The target is an HTH asnC-type domain-containing protein from Pedobacter; proteins of this family commonly regulate transcription in bacteria. The binder is a minibinder of 89 residues.

Target sequence: MFKIQGLDSINNEILNALQINAEMPLKQIAHKIHKSESATHERIKSLKKGGFVKASVLLLDYTKLHMIQVANILVKLIDHSPFAASKFCREIDTFDEVMECSQITGYYDFHLKVATTCSGAFYTFFETKLKAMAIVGETLTTCVLAEHKHETALKLS

Starting binder sequence: ERERYQLGDGIVLEEFRLRLSSGESSLVLHFRDGGDIFRFLFKASDDNFDEYRELYRELLNQLRRNPPNPVVVFFRFFDRFRRLSRRSQ

Here is the predicted structure of the unmutated complex.
């Protein structure tokens, strides 16, 4: 359970409900929080305008998409300047193969989660996009054998 | 048990069996091409371990021929290793 400054308990309940089912009908949300549909709508609108809701998207079950190969890539940049990190992130944002990019602590600077249709497509991405960046140094690649838990909900108190 | 081969400047191929307390085992392939490391795990059993070893030896033989792109060669074999792992399900 997480407590976030600037959110009241009503807004927490709204966000908790929407994180489980983003398509929950307004009437059902309003009932859960004991408010009118109008008041609930205005709260949701305010939460979105305030930037608390980044996006509403589908999660796919990759185990049903048998042709998807997922790999984790740790990347070390040869230049640790803030400019190099920003340039790396901008380049990564253009690559559809990259599902996640996080700056991390330790020997490596970034973690990427990469999905491709096959090993040939992965090699093409790796050589022509990732390693093509002059600022990319050492890498460590591991393949995802199974995705056991993939949840996005952050339960608020 | 661990086999390690240094195949040229910056090319290393390692293969070993990781045995779990459950009785299951994994084949670990560690492929290095300079500063790029690829580490892959495959499910293994006593019944298919020889097939993994033969496939590993074939990969090693092809890498010893000093191919122009050893990463491409490695990834061709990766798909074959994956198929063996799936058959052991």
């Amino acid at each position: 359970m997480f407590k976030i400054q600037g959110l009241d308990s009503i807004n927490n309940e709204i966000l908790n409900a929407l994180q489980i089912n983003a398509e929950m009908p307004l009437k059902q949300i309003a009932h859960k929080i004991h408010k009118s549909e109008s008041a609930t709508h205005e709260r949701i609108k305010s939460l979105k305008k305030g930037g608390f809701v980044k996006a509403s998207v589908l999660l796919l079950d990759y185990t049903k998409l048998h042709m998807i190969q997922v790999a984790n890539i740790l990347v070390k940049l040869i230049d640790h300047s803030p400019f190099a990190a920003s340039k790396f992130c901008r380049e990564i944002d253009t690559f559809d193969e990259v599902m996640e990019c996080s700056q991390i602590t330790g020997y490596y600077d970034f973690h990427l989660k990469v999905a491709t249709t096959c090993s040939g497509a992965f090699y093409t991405f790796f050589e022509t996009k990732l390693k093509a960046m002059a600022i990319v140094g050492e890498t460590l690649t591991t393949c995802v054998l199974a995705e056991h838990k993939h949840e996005t909900a952050l339960k608020l108190s | 048990e661990r086999e390690r081969y240094q195949l040229g400047d910056g090319i290393v191929l390692e293969e070993f069996r990781l045995r779990l307390s459950s009785g299951e085992s994994s084949l670990v392939l560690h492929f290095r091409d300079g500063g790029d490391i690829f580490r892959f795990l495959f499910k293994a059993s006593d019944d298919n371990f020889d097939e993994y070893r033969e496939l590993y030896r074939e990969l090693l033989n092809q890498l010893r021929r000093n191919p122009p792109n050893p990463v491409v060669v490695f990834f061709r074999f990766f798909d074959r290793f994956r198929r063996l792992s799936r058959r052991s399900q």

The site on the target combines a helix, with S119, F122, Y123 and F126 on its exposed face, and a strand running from G137 to C143. K131 and Q69 lie nearby. In the starting design, binder strand 4 (D36 to F40) lies along the target strand, and binder helix 2 (V71 to D79) rests mainly against the target helix.

Structures and outcomes alike are computed, not measured: each verdict reflects how favorably a structure prediction model rates that variant's interface. Whether any of these designs really binds is unknown. "The reference" means the best design so far, which at first is the starting design.

Trial 1: positions 35 and 40

Is the G35->N, F40->R variant worse at binding the target than the reference? In the reference, binder G35, in a loop, forms a backbone-to-backbone hydrogen bond with target T139. Binder F40, on strand 4, packs against target T141, T142 and C143.

Prediction: Yes, it is far worse. The reference stays as it is. The model gives no dependable placement for this variant, so its new contacts can't be read. A likely factor is that R40 puts a positive charge where an aromatic ring was packed, though G35->N changes at the same time.

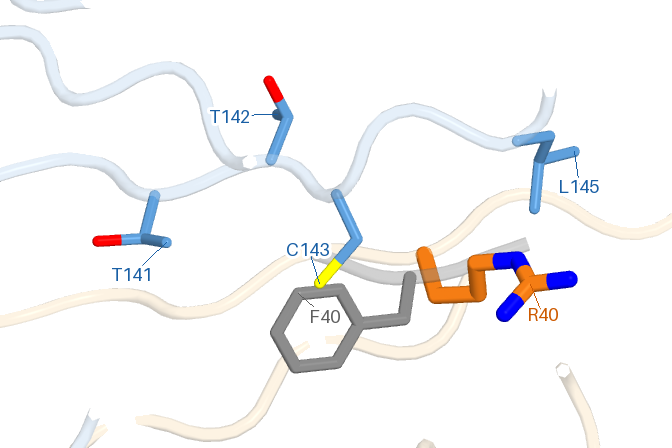
Close-up of F40->R near target T141, T142, C143 and L145, with the old side chain gray, the new one orange and the target's residues blue. Each close-up shows one of several predicted models, with close polar atoms joined by dashes; the text goes by what most predictions agree on, which may be fewer bonds.

Trial 2: positions 35 and 38

Is G35->N together with F38->L likely to strengthen binding? G35 again starts with its backbone bond to target T139. Binder F38, on strand 4, packs against target F126 and T141.

Prediction: No, it probably weakens it. The variant ranks worse, and the reference is unchanged. The modelled pose is too uncertain to show what replaces the old contacts. Leucine is still greasy but lacks the aromatic ring that meets F126, which may cost something; the two changes are not separated.

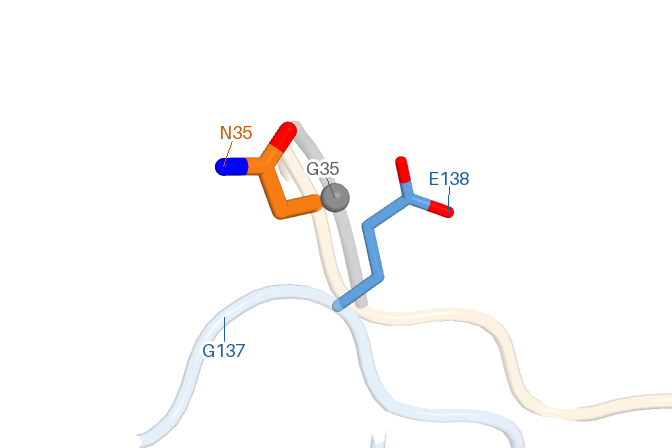
Close-up of G35->N near target G137 and E138.

Trial 3: positions 37 and 38

Explain whether the I37->V, F38->L variant gains or loses affinity for the target compared with the reference. Binder I37 forms backbone hydrogen bonds with target T139 and T141, while its side chain packs on L140. Its neighbor F38 packs on F126 and T141.

Prediction: It loses affinity, by a large margin, so the reference stands. Once more the pose can't be trusted in detail. Both changes trim hydrophobic side chains that pack on the target, and the loss of bulk is a plausible cause. Which one matters more is unknown.

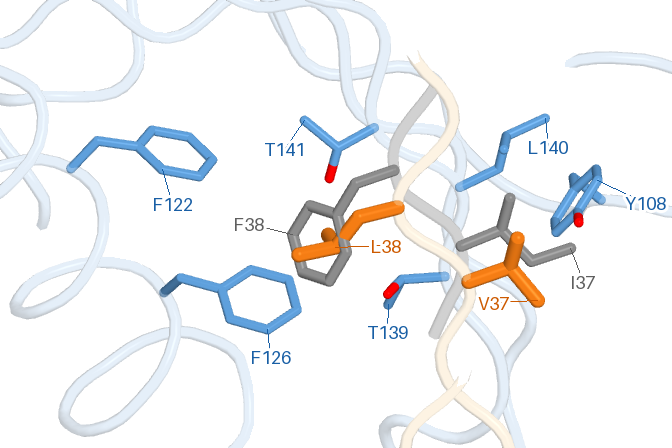
Close-up of I37->V and F38->L near target Y108, F122, F126, T139, L140 and T141.

Trial 4: positions 36, 75 and 82

Is the D36->N, F75->V, R82->F variant worse at binding the target than the reference? Binder D36 forms a salt bridge with target K131, packs on K131 and F126, and hydrogen-bonds to T139, including its backbone. On helix 2, F75 packs on target S119 and F122, and R82 only grazes Q69.

Prediction: Yes, it is worse, and the reference is kept. No reliable new contacts are available. Asparagine has no negative charge with which to keep the salt bridge to K131, which is one likely reason, but the other two changes may contribute.

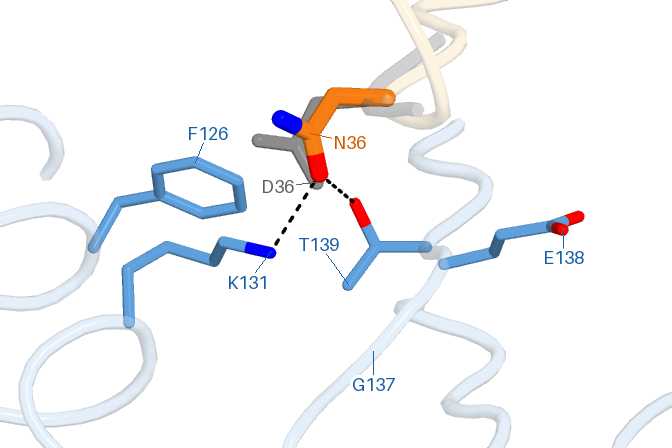
Close-up of D36->N near target F126, K131, G137, E138 and T139.

Trial 5: positions 72 and 79

Is V72->R together with D79->E likely to strengthen binding? Both residues sit on binder helix 2. V72 packs on target Y123, and D79 hydrogen-bonds to target S119.

Prediction: Yes, likely. The variant ranks better, and both changes carry forward into the new reference. R72 still packs on Y123. E79 now packs on S119 and hydrogen-bonds to its backbone. Elsewhere, binder L41 meets target L145, F78 meets S119, and F75 trades S119 for Y123. Glutamate keeps the acid on a longer side chain, which may help it reach S119, but the gain can't be assigned to either change alone.

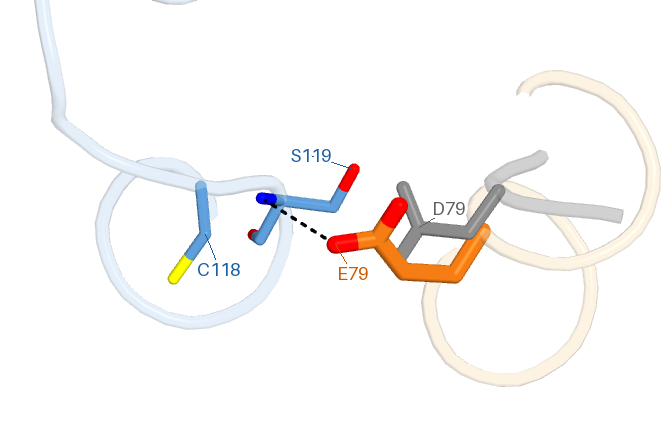
Close-up of D79->E near target C118 and S119.

Trial 6: positions 39 and 71

Explain whether the R39->E, V71->I variant gains or loses affinity for the target compared with the reference. Binder R39, on strand 4, bonds to target T141 through its backbone, with no side-chain contact noted. V71, on helix 2, packs on target Y123.

Prediction: It gains affinity. Both changes join the reference. E39 keeps the backbone bond to T141, while I71 packs on F126 as well as Y123. Isoleucine's extra bulk offers a reasonable explanation for the added contact, but the effect of reversing the charge at position 39 is not isolated.

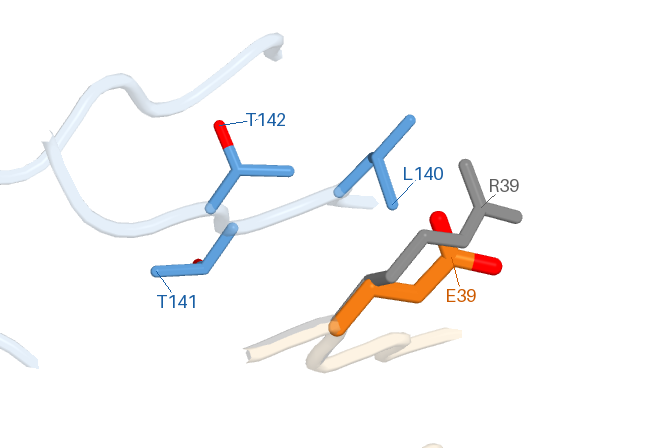
Close-up of R39->E near target L140, T141 and T142.

Trial 7: positions 29 and 35

Is the L29->I, G35->N variant worse at binding the target than the reference? Binder L29, on strand 3, has no lasting contact with the target. G35 holds its backbone bond to target T139.

Prediction: Yes, it is far worse, and the reference remains. I29 also stays clear of the target. N35 keeps the backbone bond and adds packing on target E138, but F40 loses T141 and T142, and F75 exchanges Y123 for S119. The lost packing around F40 may contribute; what sets it off is unclear.

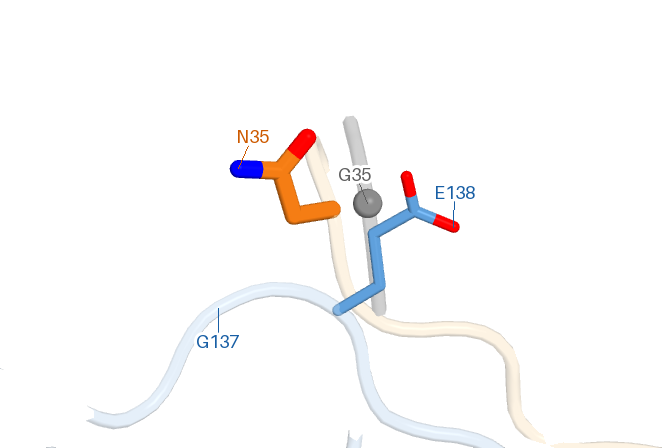
Close-up of G35->N near target G137 and E138 in the variant that also carries L29->I.

Trial 8: positions 35, 56 and 76

Is the combination G35->N, Y56->I, R76->E likely to strengthen binding? G35 has its backbone bond to target T139. Y56 on binder helix 1 and R76 on helix 2 do not hold any target residue.

Prediction: No, probably neutral. The variant ranks about level, so the reference is not replaced. N35 keeps its bond to T139 and packs on E138, while I56 and E76 remain uninvolved. The nearly unchanged contacts fit the result, and asparagine at 35 appears tolerable in this setting.

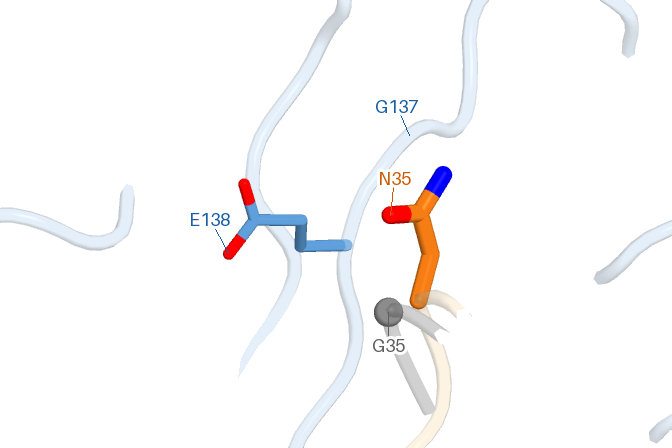
Close-up of G35->N near target G137 and E138 in the variant that also carries Y56->I and R76->E.

Trial 9: positions 35, 40 and 78

Explain whether the G35->N, F40->L, F78->G variant gains or loses affinity for the target compared with the reference. Alongside G35's bond to T139, two binder aromatics are involved: F40 packs on target T141, T142 and C143, and F78 packs on Q69, S119 and C143.

Prediction: It loses affinity, and by a lot. The reference holds. L40 now only brushes C143, and G78 little more than grazes L145. F75 also loses Y123, although N35 keeps its bond and gains E138. Removing two aromatic side chains from the packed surface likely explains much of the drop, without showing which counts more.

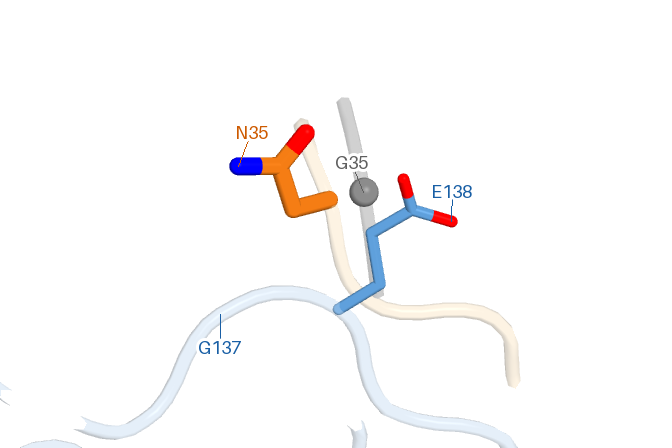
Close-up of G35->N near target G137 and E138 in the variant that also carries F40->L and F78->G.

Trial 10: positions 31, 41 and 82

Is the F31->L, L41->P, R82->Q variant worse at binding the target than the reference? Binder F31, on strand 3, does not contact the target. L41, at the end of strand 4, packs on target L145, and R82 lies at the fringe near Q69.

Prediction: No, it is better. All three changes enter the reference. P41 packs on both C143 and L145, and Q82 sits lightly near M67 and C118. Binder L20 gains L145, F38 gains F122, and D36 gains a bond to the backbone of T139. In exchange, D36 no longer packs on K131, F40 leaves T142 and F78 leaves C143. The added nonpolar packing may outweigh these losses, but no single change earns the credit.

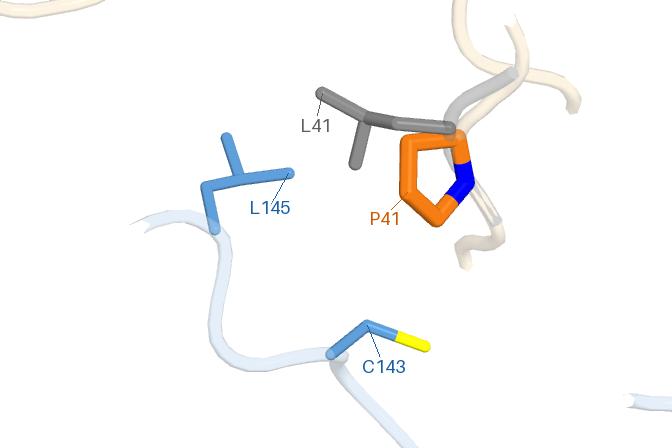
Close-up of L41->P near target C143 and L145, with the old binder laid onto the new pose.

Trial 11: positions 35 and 42

Is G35->N together with F42->A likely to strengthen binding? G35 bonds to target T139 through its backbone. Binder F42, on strand 4, makes no lasting target contact.

Prediction: No, it probably weakens it, and strongly. The reference survives. N35 keeps its bond and touches E138; A42 touches nothing on the target. D36 packs on K131 but loses its bond to the T139 backbone, F38 loses F122, and F40 loses Q69. Alanine is much smaller than phenylalanine, so F42 may matter to the binder's own shape, though the contacts don't prove it.

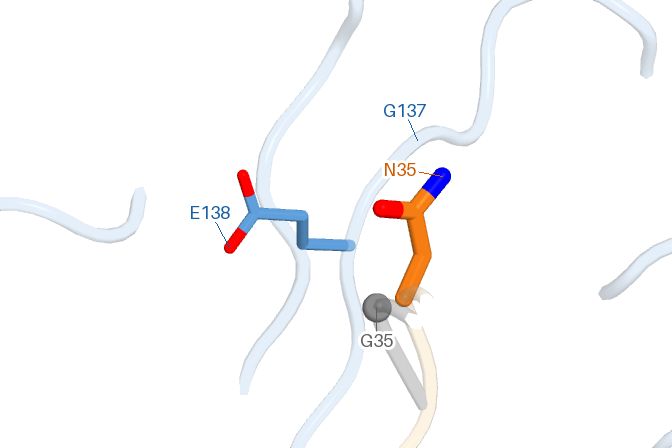
Close-up of G35->N near target G137 and E138 in the variant that also carries F42->A.

Trial 12: positions 65 and 76

Explain whether the R65->A, R76->E variant gains or loses affinity for the target compared with the reference. R65 is on binder helix 1 and R76 on helix 2. Neither contacts the target.

Prediction: Neither; affinity is conserved. With no gain, the reference stays in place. A65 and E76 are just as detached from the target, which fits the even result.

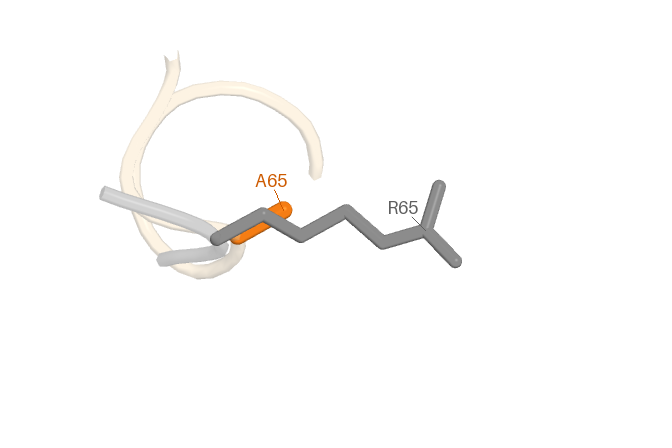
Close-up of R65->A, where no target residue is close enough to be drawn.

Trial 13: positions 38 and 83

Is the F38->L, R83->N variant worse at binding the target than the reference? Binder F38 now packs on target F122, F126 and T141. R83, on helix 2, is clear of the target.

Prediction: Yes, it is worse, so the reference is retained. L38 keeps F126 and T141 but loses F122, and N83 makes no contact. D36 packs on K131 and Q82 hydrogen-bonds to S119, yet these gains do not rescue the ranking. The missing aromatic ring at 38 is a likely cause, since R83 has no interface role to lose.

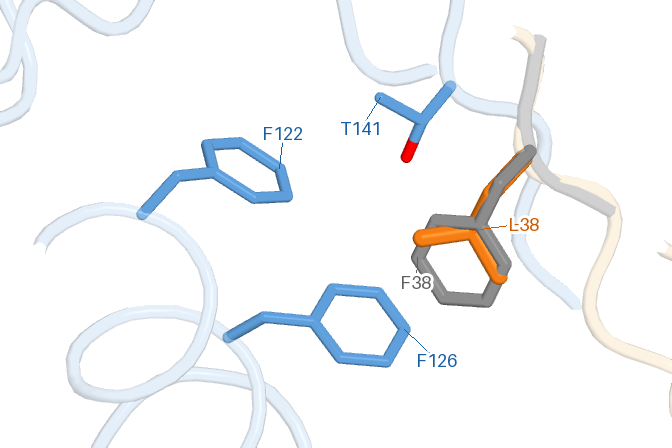
Close-up of F38->L near target F122, F126 and T141.

Trial 14: positions 75 and 82

Is F75->V together with Q82->Y likely to strengthen binding? On binder helix 2, F75 packs on target S119, F122 and Y123. Q82 just skims M67 and C118.

Prediction: No, it probably weakens it, by a large amount. The reference goes on unchanged. The binder shifts on the target. V75 keeps S119 and F122 but loses Y123, while Y82 packs on L145. D36 gains K131, F40 gains L145 and E79 gains C118; L20 loses L145, and F40 loses Q69 and F122. The smaller, non-aromatic valine may fill its place less well, but Y82 could equally drive the shift.

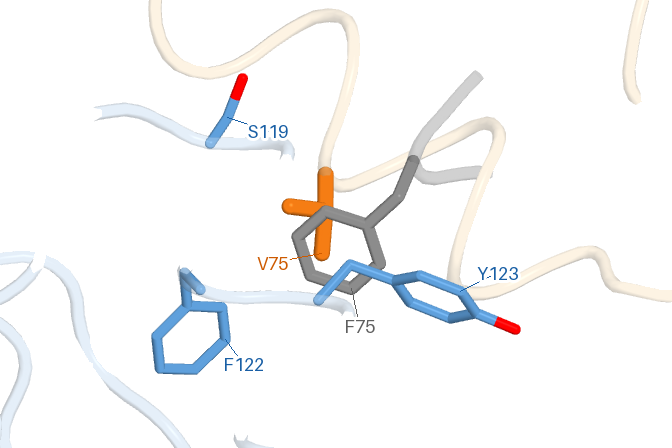
Close-up of F75->V near target S119, F122 and Y123.

Trial 15: positions 28, 30 and 35

Explain whether the V28->T, H30->R, G35->N variant gains or loses affinity for the target compared with the reference. Binder V28 and H30, on strand 3, do not touch the target. G35 has its usual backbone bond to T139.

Prediction: It loses affinity, and the reference is kept. T28 and R30 stay off the target, and N35 keeps its bond while packing on E138. D36 gains K131 but loses the T139 backbone bond; E39 gains L140 and a backbone bond with C143. L20 loses L145 and F38 loses F122. Less nonpolar packing may contribute, but the contacts don't identify the change responsible.

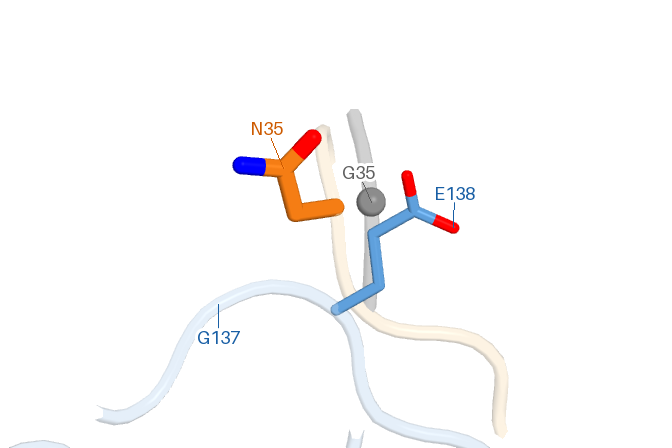
Close-up of G35->N near target G137 and E138 in the variant that also carries V28->T and H30->R.

Trial 16: positions 40 and 41

Is the F40->L, P41->V variant worse at binding the target than the reference? Binder F40 packs on target Q69, S119, F122, T141 and C143. P41 packs on C143 and L145.

Prediction: Yes, it is worse. Neither change is adopted. The pose moves, L40 retains only a faint touch on C143, and V41 loses the target altogether. D36 gains K131, E39 gains T142 and N69 packs on Y123, while L20 loses L145, F38 loses F122 and F75 loses S119. Leucine's lack of an aromatic ring probably matters at 40, but the effect of valine at 41 is not separated.

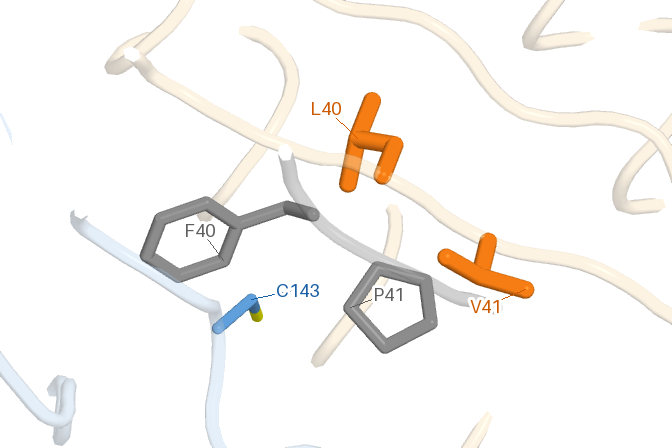
Close-up of F40->L and P41->V near target C143, with the old binder laid onto the new pose.

Trial 17: positions 26, 35 and 42

Is the combination S26->L, G35->N, F42->A likely to strengthen binding? Binder S26, on strand 3, and F42, on strand 4, have no target contact. G35 bonds to the T139 backbone.

Prediction: No, it probably weakens it, again by a large margin, and the reference stands. The pose shifts. L26 and A42 remain away from the target, while N35 keeps its bond and packs on E138. D36 gains K131 but loses its T139 backbone bond, E39 gains T142, F78 gains C143, L20 loses L145 and F38 loses F122. The loss of F42's bulk may disturb the binder indirectly, but the three changes are not separated.

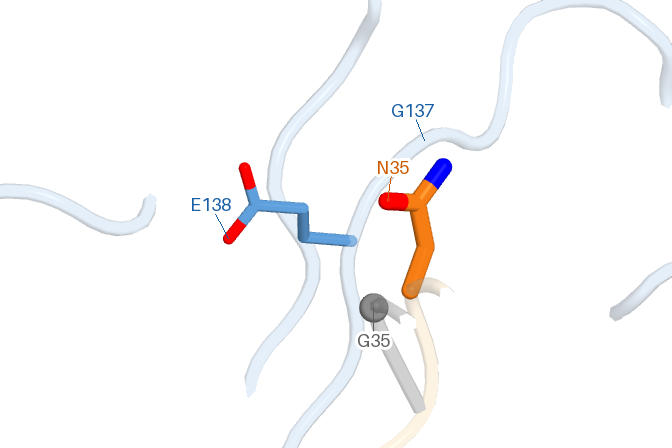
Close-up of G35->N near target G137 and E138 in the variant that also carries S26->L and F42->A.

What this target wants from a binder

The overall best design carries V72->R, D79->E, R39->E, V71->I, F31->L, L41->P and R82->Q, and is predicted to bind far better than the start.

Final binder sequence: ERERYQLGDGIVLEEFRLRLSSGESSLVLHLRDGGDIFEFPFKASDDNFDEYRELYRELLNQLRRNPPNPIRVFFRFFERFQRLSRRSQ

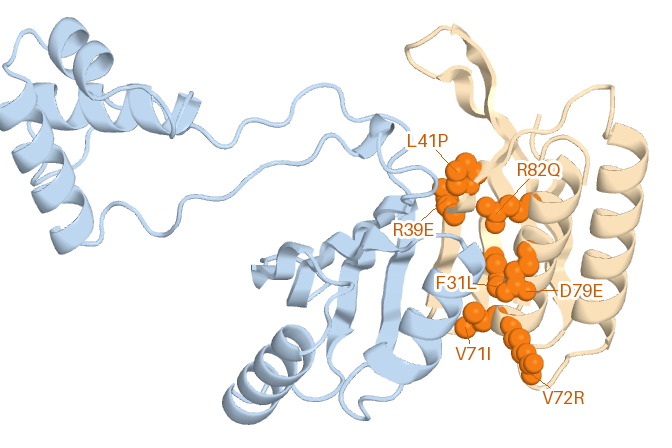
The whole final complex, with the target pale blue, the binder pale orange, and the side chains that differ from the start as orange spheres.

The predictions favor a binder strand paired with target T139 to T141, with aromatic side chains beside it. Phenylalanine suits positions 38 and 40: every variant replacing either one ranks lower, though always alongside another change. F75 follows the same pattern against S119, F122 and Y123. I37, packed on L140, is also worth keeping, although its only test includes F38->L.

An acid suits position 36, where D36 forms a salt bridge with K131 and bonds to T139. On helix 2, I71 and R72 pack on Y123, and E79 sits close to G120. P41 and L20 add nonpolar contact with L145. The changes at 41, 71, 72 and 79 arrive in favorable combinations, so their separate value is unproven.

The predictions advise against a charge at 40 and against shrinking the packed aromatics. F42->A is also best avoided, although both of its tests include G35->N. That glycine change brings contact with E138 but no predicted improvement; one combination is neutral and the others rank lower. R76->E appears neutral in both combinations tested, so position 76 seems freer to vary.